Target, a DUF4351 domain-containing protein from Alphaproteobacteria: MDQLSDLKRSDNPFAIITLVHLTAKRTKNHPDERFQEKKNITRSLYKQGLSRQKIIDLYRFIDGILSLPEKLDALFWEDLSRFEESQKMPYVTSVERIGIRKGEQIGEAKILTRLLQRRFGIVPEWASEKIAKAEPSSLEEWADRVLDTPTLDEIFADKL

Starting design, a 65-residue minibinder: DLSKSTYIKGILGLIKFVGEEVLKEFFDLDDLYDEVDEIDNDDKFLKILKKLEKAYEKAEKKKKQ

Computed backbone of the complex, before any changes:
């Protein structure tokens, strides 16, 4: 008897979002349970006959409501990517590289911050703000510079 | 705990998802948007979701005629 299957018999987006909202309330302060529920709800979307764009739109709403701590969020994205590949339905992961880029951006920002802290001690607020907003490609370039660039200003300078 | 902004963004996204043309058969859109702007707790949020759920069901049944 699959409770998830029962909840996913409706292709009504408002019923799905009601389930998501109730799940968010139930799993408050229980991130491991929220992770499993988010996974189950998201995977069920692919079994409802929904169009690609409807799945993308619903995912964005689910992701906004069922927030996870950073480590679990990265694991969730990796799990979703594997699931979509296995189903040959790369809807969210191919169009919303935001999720892939989000995980990459978060990881690269942490690495860059740690490198800067080790080399310069304190990372000033202006640098932290640049890191938080940067695309992964910028973070990669700045991280490469940390190894052999004398000052913070030069690390973040625009490429010549 | 969801903020007012999160409730409102969620509902606006779902209205766009379904399409205003579909919803206006069941709602005065100005009244609907006013009710959305008044969401400040879970009960109001769930109440609107229930209304929209029922309207969507009716609209989908008409498509299958």
């Amino acid at each position: 008897m699959d409770q998830l299957s029962d909840l996913k018999r409706s292709d009504n987006p408002f019923a799905i979002i009601t389930l998501v909202h109730l799940t968010a309330k139930r799993t408050k302060n229980h991130p491991d349970e929220r992770f499993q529920e988010k996974k189950n709800i998201t995977r069920s979307l692919y079994k409802q006959g929904l169009s690609r764009q409807k799945i993308i739109d619903l995912y964005r709403f689910i992701d906004g409501i069922l927030s996870l701590p950073e480590k679990l969020d990265a694991l969730f994205w990796e799990d979703l990517s594997r699931f979509e590949e296995s189903q040959k339905m790369p809807y969210v992961t191919s169009v919303e590289r935001i999720g892939i880029r989000k995980g990459e951006q978060i990881g690269e920002a942490k690495i860059l911050t740690r490198l800067l802290q080790r080399r310069f001690g304190i990372v000033p607020e202006w640098a932290s703000e640049k890191i938080a907003k940067a695309e992964p490609s910028s973070l990669e370039e700045w991280a490469d510079r940390v190894l052999d660039t004398p000052t913070l200003d030069e690390i973040f300078a625009d490429k010549l | 705990d969801l903020s007012k902004s999160t409730y409102i963004k969620g509902i606006l996204g779902l209205i766009k998802f379904v399409g205003e043309e579909v919803l206006k058969e069941f709602f005065d859109l100005d009244d609907l948007y006013d009710e959305v702007d008044e969401i400040d707790n879970d009960d109001k949020f769930l109440k609107i979701l229930k209304k929209l759920e029922k309207a969507y069901e009716k609209a989908e049944k008409k498509k299958k005629q």

The starting site is a largely helical surface built around target Phe14, Ile17 and Phe61. From binder helix 1, Leu14 rests on all three, while Phe17 lies against target Pro13, Lys54, Asp57 and Leu58. Binder helix 4 runs from target His21 and Lys25 to target Asn12. Every structure and binding outcome here is a computed prediction, not a measurement.

Trial 1 gives the binder arginine in place of Phe17 and isoleucine in place of Leu49; predicted binding is enhanced. Arg17 trades the ring's broad packing for a salt bridge to target Asp57. Ile49 keeps target Ile17 and exchanges target Thr18 for Phe14, plausibly a better partner for a nonpolar side chain. The pose also shifts, and neither edit can be credited alone. Both carry forward.

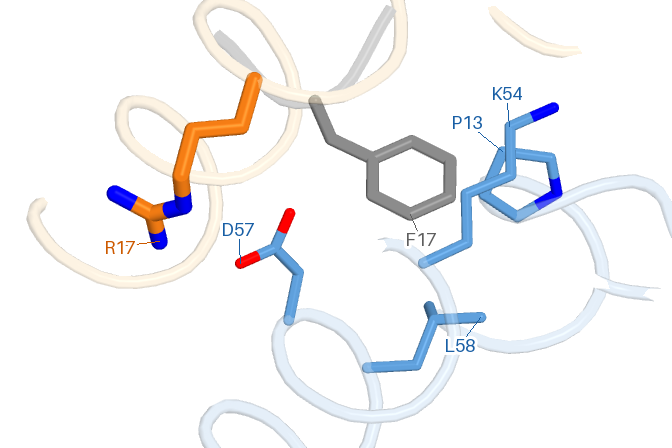
Arginine (orange) in place of Phe17 (gray), with target Pro13, Lys54, Asp57 and Leu58 (blue). Throughout, dashed lines are the polar contacts of just the one model drawn; the description keeps to bonds found in a majority of the models.

In trial 2, the sequence containing phenylalanine in place of Tyr7, glutamate in place of Asp42, methionine in place of Phe45 and aspartate in place of Glu53 is predicted to bind far more loosely than the best design so far. No reliable pose emerges. Binder Tyr7 and Asp42 hydrogen-bond to target His21 and binder Phe45 leans on it, so disturbing all three may be the cost.

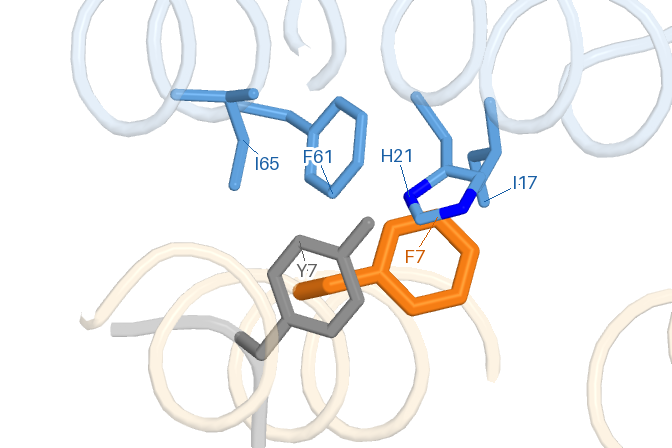
Phenylalanine in place of Tyr7, with target Ile17, His21, Phe61 and Ile65.

When trial 3 models tyrosine in place of Glu53 and phenylalanine in place of Tyr56, the complex is strongly destabilized. Phe56 retains its packing but lacks the hydroxyl for a hydrogen bond to target Lys54. Tyr53 adds contact with target Asn12 and Phe14, so the contacts hardly explain so large a drop.

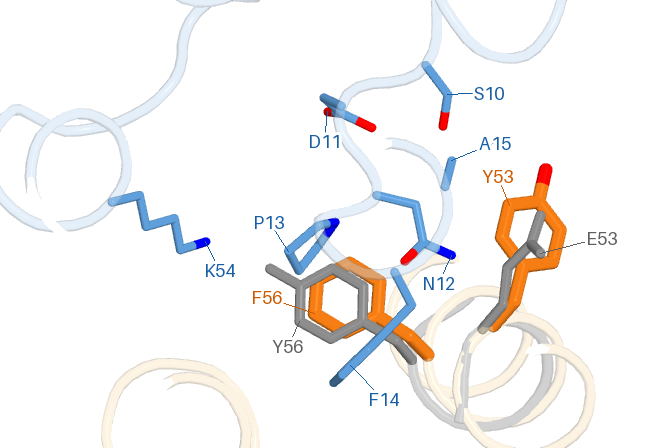
Phenylalanine in place of Tyr56 and tyrosine in place of Glu53, with target Asn12, Phe14 and Lys54.

Trial 4 has tyrosine in place of Ile15, histidine in place of Val18, glutamate in place of Asp42 and tyrosine in place of Leu52; predicted binding is sharply diminished. The binder cannot be placed with confidence. Its Ile15 and Leu52 both touch target Phe14, where two larger rings may not fit.

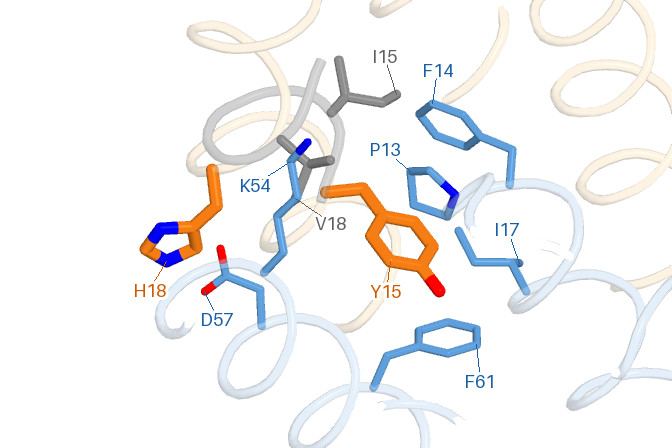
Histidine in place of Val18 and tyrosine in place of Ile15, overlaid on the earlier pose with target Pro13, Phe14 and Lys54.

The trial 5 sequence, containing phenylalanine in place of Tyr7, aspartate in place of Ile49, leucine in place of Tyr56 and alanine in place of Glu57, is expected to bind much more loosely. Its pose is uncertain. One likely liability is Asp49, which would bring a charge against nonpolar target Phe14 and Ile17.

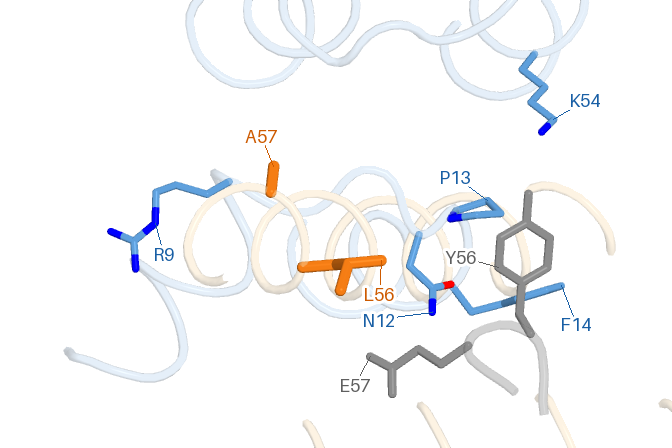
Leucine in place of Tyr56 and alanine in place of Glu57, overlaid on the earlier pose with target Asn12, Pro13 and Phe14.

When trial 6 models glutamate in place of Tyr7 and tyrosine in place of Asp42, the complex is greatly destabilized. There is no dependable structure to inspect, but the edits replace both hydrogen-bond partners of target His21 and remove the charge paired with target Lys25.

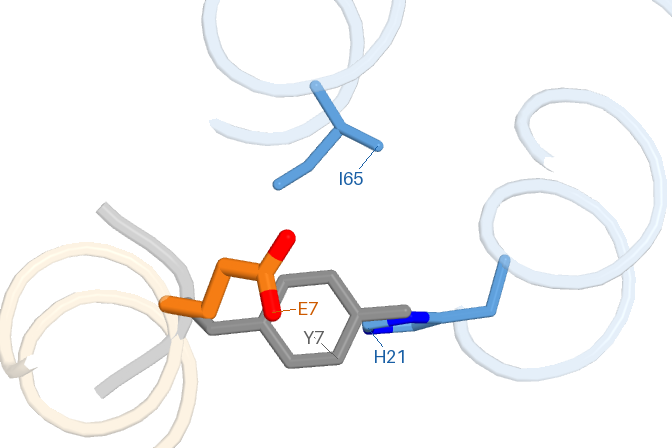
Glutamate in place of Tyr7, with target His21 and Ile65.

Trial 7 puts threonine in place of Ile11, asparagine in place of Phe45 and glutamate in place of Leu52; predicted binding falls steeply, leaving the pose unresolved. Binder Phe45 covers target Ile17 and His21, and binder Leu52 covers target Phe14. Polar replacements probably suit that surface poorly. Trial 1 remains the best design so far.

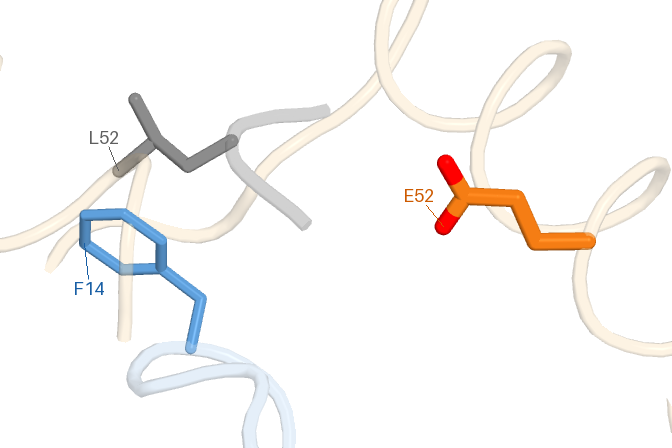
Glutamate in place of Leu52, overlaid on the earlier pose with target Phe14.

In trial 8, the sequence containing alanine in place of Gly13, phenylalanine in place of Arg17 and glutamine in place of Glu53 is predicted to bind more tightly. Ala13 meets target Arg60 and Phe61, where glycine has no lasting contact. Phe17 gives up the salt bridge, regains its broad packing and makes a backbone hydrogen bond with target Lys54. Gln53 leaves target Asn12 and Ala15 for Phe14.

The binder also repositions: its Tyr7 leaves target His21 and Ile65, while its Leu12, Tyr33 and Asp34 reach target Ile111, Arg114 and Arg118, respectively. This second patch may explain the gain. Since position 17 has changed both ways in improved designs, neither side chain is shown to be superior alone. All three edits carry forward.

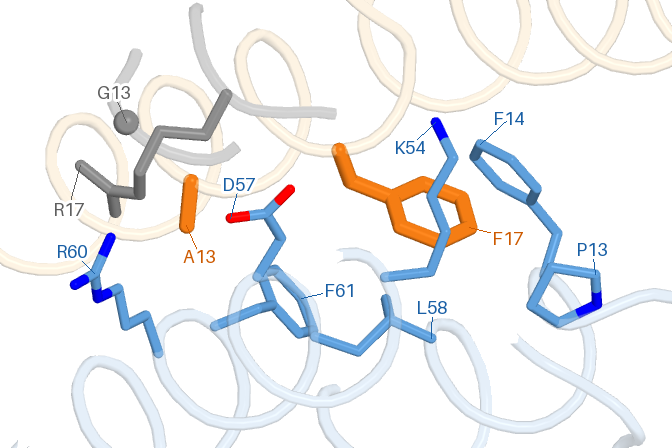
Phenylalanine in place of Arg17 and alanine in place of Gly13, the old binder overlaid on the new pose, with target Lys54, Asp57, Arg60 and Phe61.

When trial 9 models serine in place of Asp1, serine in place of Thr6, methionine in place of Ile11 and glycine in place of Asp37, the complex is stabilized. Ser6 swaps contact with target Ile65 for a hydrogen bond to the backbone of target Gly64, and binder Lys4 gains target Ala143 and Asp144. Gly37 forfeits a salt bridge to target Arg118, but may ease the fit near target Ile111 and Leu115. Ser1 and Met11 make little or no contact. All four edits are kept.

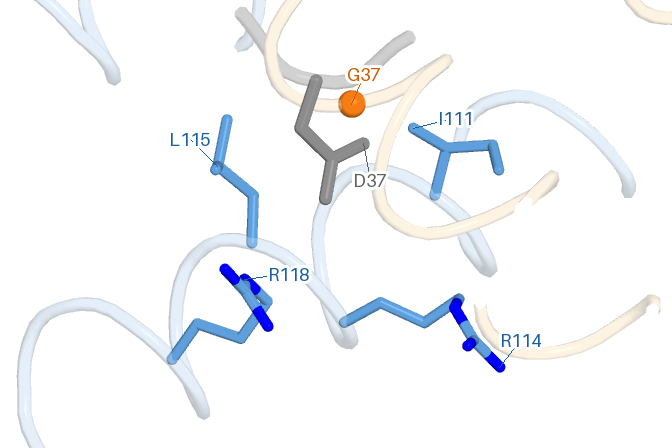
Glycine in place of Asp37, with target Ile111, Arg114, Leu115 and Arg118.

Trial 10 has methionine in place of Leu2, serine in place of Ala13, methionine in place of Phe17 and arginine in place of Asp34; predicted binding is diminished. The first three keep their packing partners. Arg34 loses salt bridges to target Arg114 and Arg118 and sets a positive charge beside the latter, making repulsion a plausible cause.

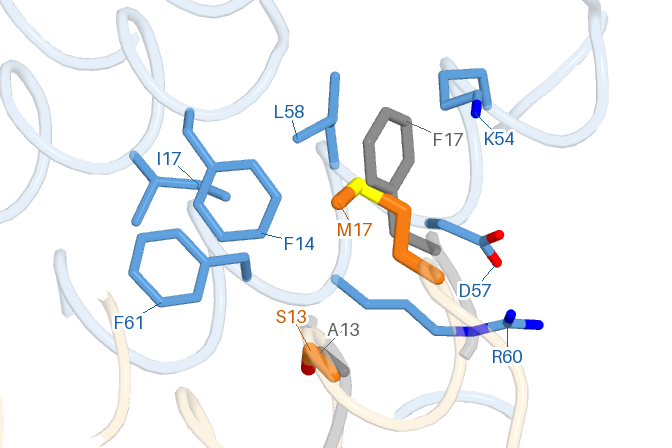
Methionine in place of Phe17 and serine in place of Ala13, with target Lys54, Leu58, Arg60 and Phe61.

The trial 11 sequence, containing leucine in place of Ile8 and tryptophan in place of Gly10, is predicted to bind far more loosely. No trustworthy pose results. Binder Gly10 just grazes target Phe61 and Ile65, so an indole may lack room. Leu8 could also disturb packing against target Glu108 and Ile111.

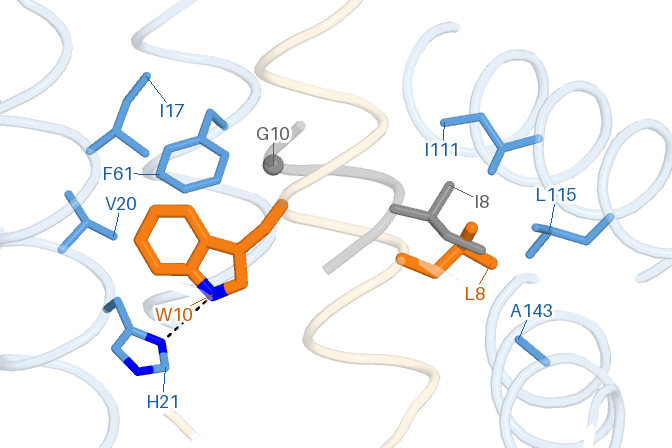
Tryptophan in place of Gly10 and leucine in place of Ile8, with target Ile17, His21, Phe61 and Ile111.

When trial 12 models alanine in place of Val18, proline in place of Tyr33, aspartate in place of Glu38 and glutamate in place of Asp40, the complex is severely destabilized and its geometry unclear. Proline removes a ring lying on target Ile111 and Arg114 and may distort binder helix 3. The shorter Asp38 might also miss target Arg118.

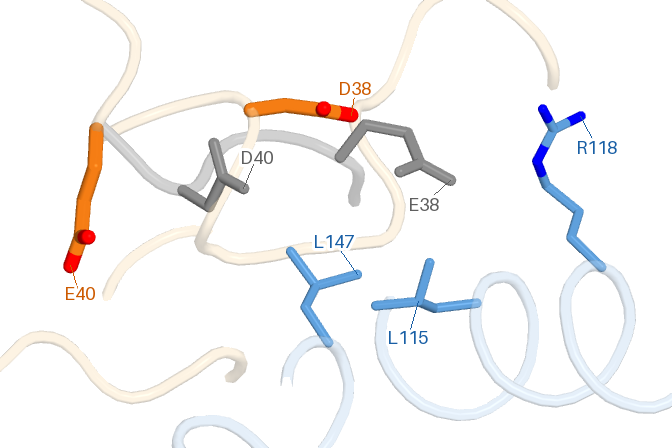
Glutamate in place of Asp40 and aspartate in place of Glu38, overlaid on the earlier pose with target Leu115, Arg118 and Leu147.

Trial 13 puts valine in place of Leu14 and serine in place of Ile49; predicted binding is greatly diminished. Val14 no longer reaches target Phe61, while Ser49 loses target Ile17 and only brushes target Phe14. The two smaller side chains appear to leave the nonpolar patch underfilled.

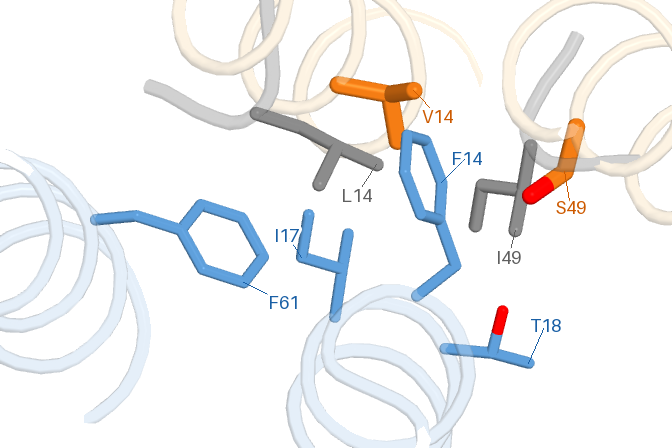
Valine in place of Leu14 and serine in place of Ile49, with target Phe14, Ile17 and Phe61.

In trial 14, the sequence containing serine in place of Gly37, glutamate in place of Asp42 and methionine in place of Gln53 is computed to bind much more loosely. Glu42 keeps the salt bridge to target Lys25 but loses the hydrogen bond to target His21. Ser37 now contacts target Ile111 and Leu115, Met53 stays on target Phe14, and binder Lys4 loses target Ala143 and Asp144. The added bulk may unsettle the fit.

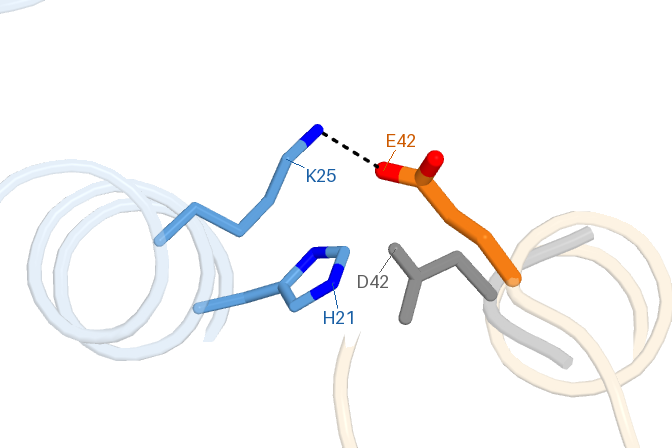
Glutamate in place of Asp42, with target His21 and Lys25.

When trial 15 models valine in place of Ala13 and serine in place of Leu14, the complex is strongly destabilized. Ser14 gives up nearly all contact with target Phe14, Ile17 and Phe61. Val13 exchanges target Arg60 for Ile17 and Leu58, apparently without making up for the missing leucine.

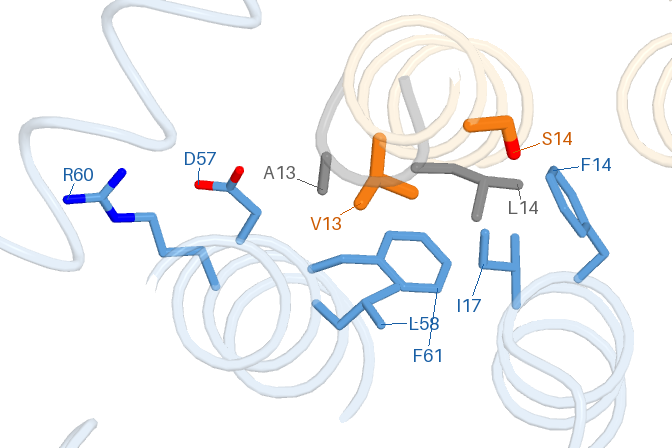
Valine in place of Ala13 and serine in place of Leu14, with target Phe14, Ile17, Leu58 and Phe61.

Trial 16 has aspartate in place of Ser1, valine in place of Leu14 and leucine in place of Tyr33; predicted binding is diminished. All three keep their partners, so the cause is unclear, though binder Ser6 loses its hydrogen bond to target Gly64. The milder loss than in trial 13, which shares Val14, suggests that Ser49 adds to the damage there.

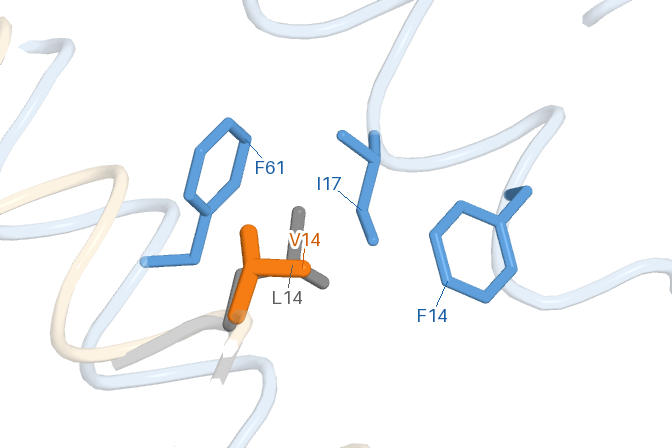
Valine in place of Leu14, with target Phe14, Ile17 and Phe61.

The trial 17 sequence, containing phenylalanine in place of Leu2, valine in place of Gly10, lysine in place of Gln53 and methionine in place of Tyr56, is predicted to bind far more loosely. It finds no convincing pose. Bulk at binder position 10 is again suspect, as is losing the ring that covers target Pro13 and Phe14.

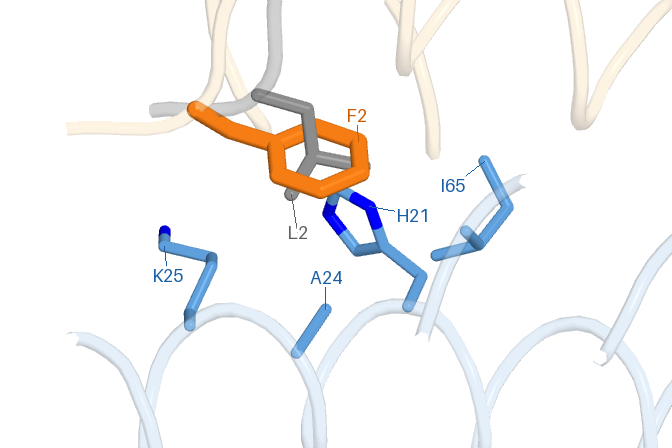
Phenylalanine in place of Leu2, with target His21, Ala24, Lys25 and Ile65.

The best design overall comes from trial 9, with a confidently modeled interface and predicted binding far better than at the start: SLSKSSYIKGMLALIKFVGEEVLKEFFDLDDLYDEVGEIDNDDKFLKIIKKLQKAYEKAEKKKKQ

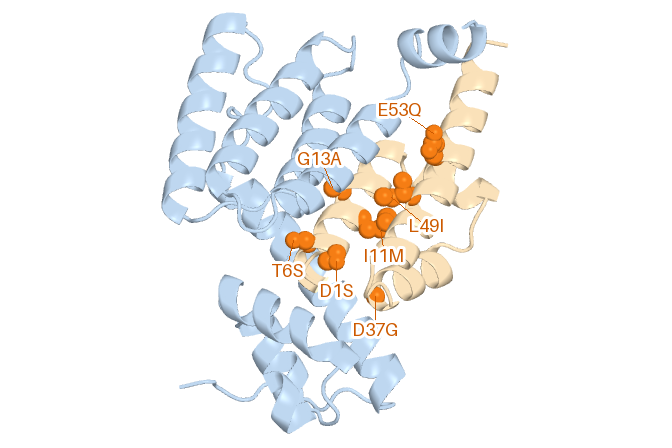
The final complex, with the target pale blue, the binder pale orange and side chains that differ from the start as orange spheres.

Because every trial combines edits, lessons about single positions are inferences. The predictions favor full nonpolar coverage of target Phe14, Ile17 and Phe61 by binder Leu14, Phe45, Ile49 and Leu52, with the rings of binder Phe17 and Tyr56 around target Pro13. They also favor reaching a second patch, where binder Ile8, Leu12 and Tyr33 cover target Ile111, and acidic binder Asp30, Asp34 and Glu38 pair with target Arg114 and Arg118. Short polar side chains supply hydrogen bonds, from binder Ser6 to target Gly64 and from binder Asp42 to target His21, and small residues seem to suit binder positions 10, 13 and 37. The predictions disfavor designs with smaller or polar residues on the nonpolar patch, bulk at position 10, a longer side chain at 42, proline in helix 3, or positive charge facing target Arg118.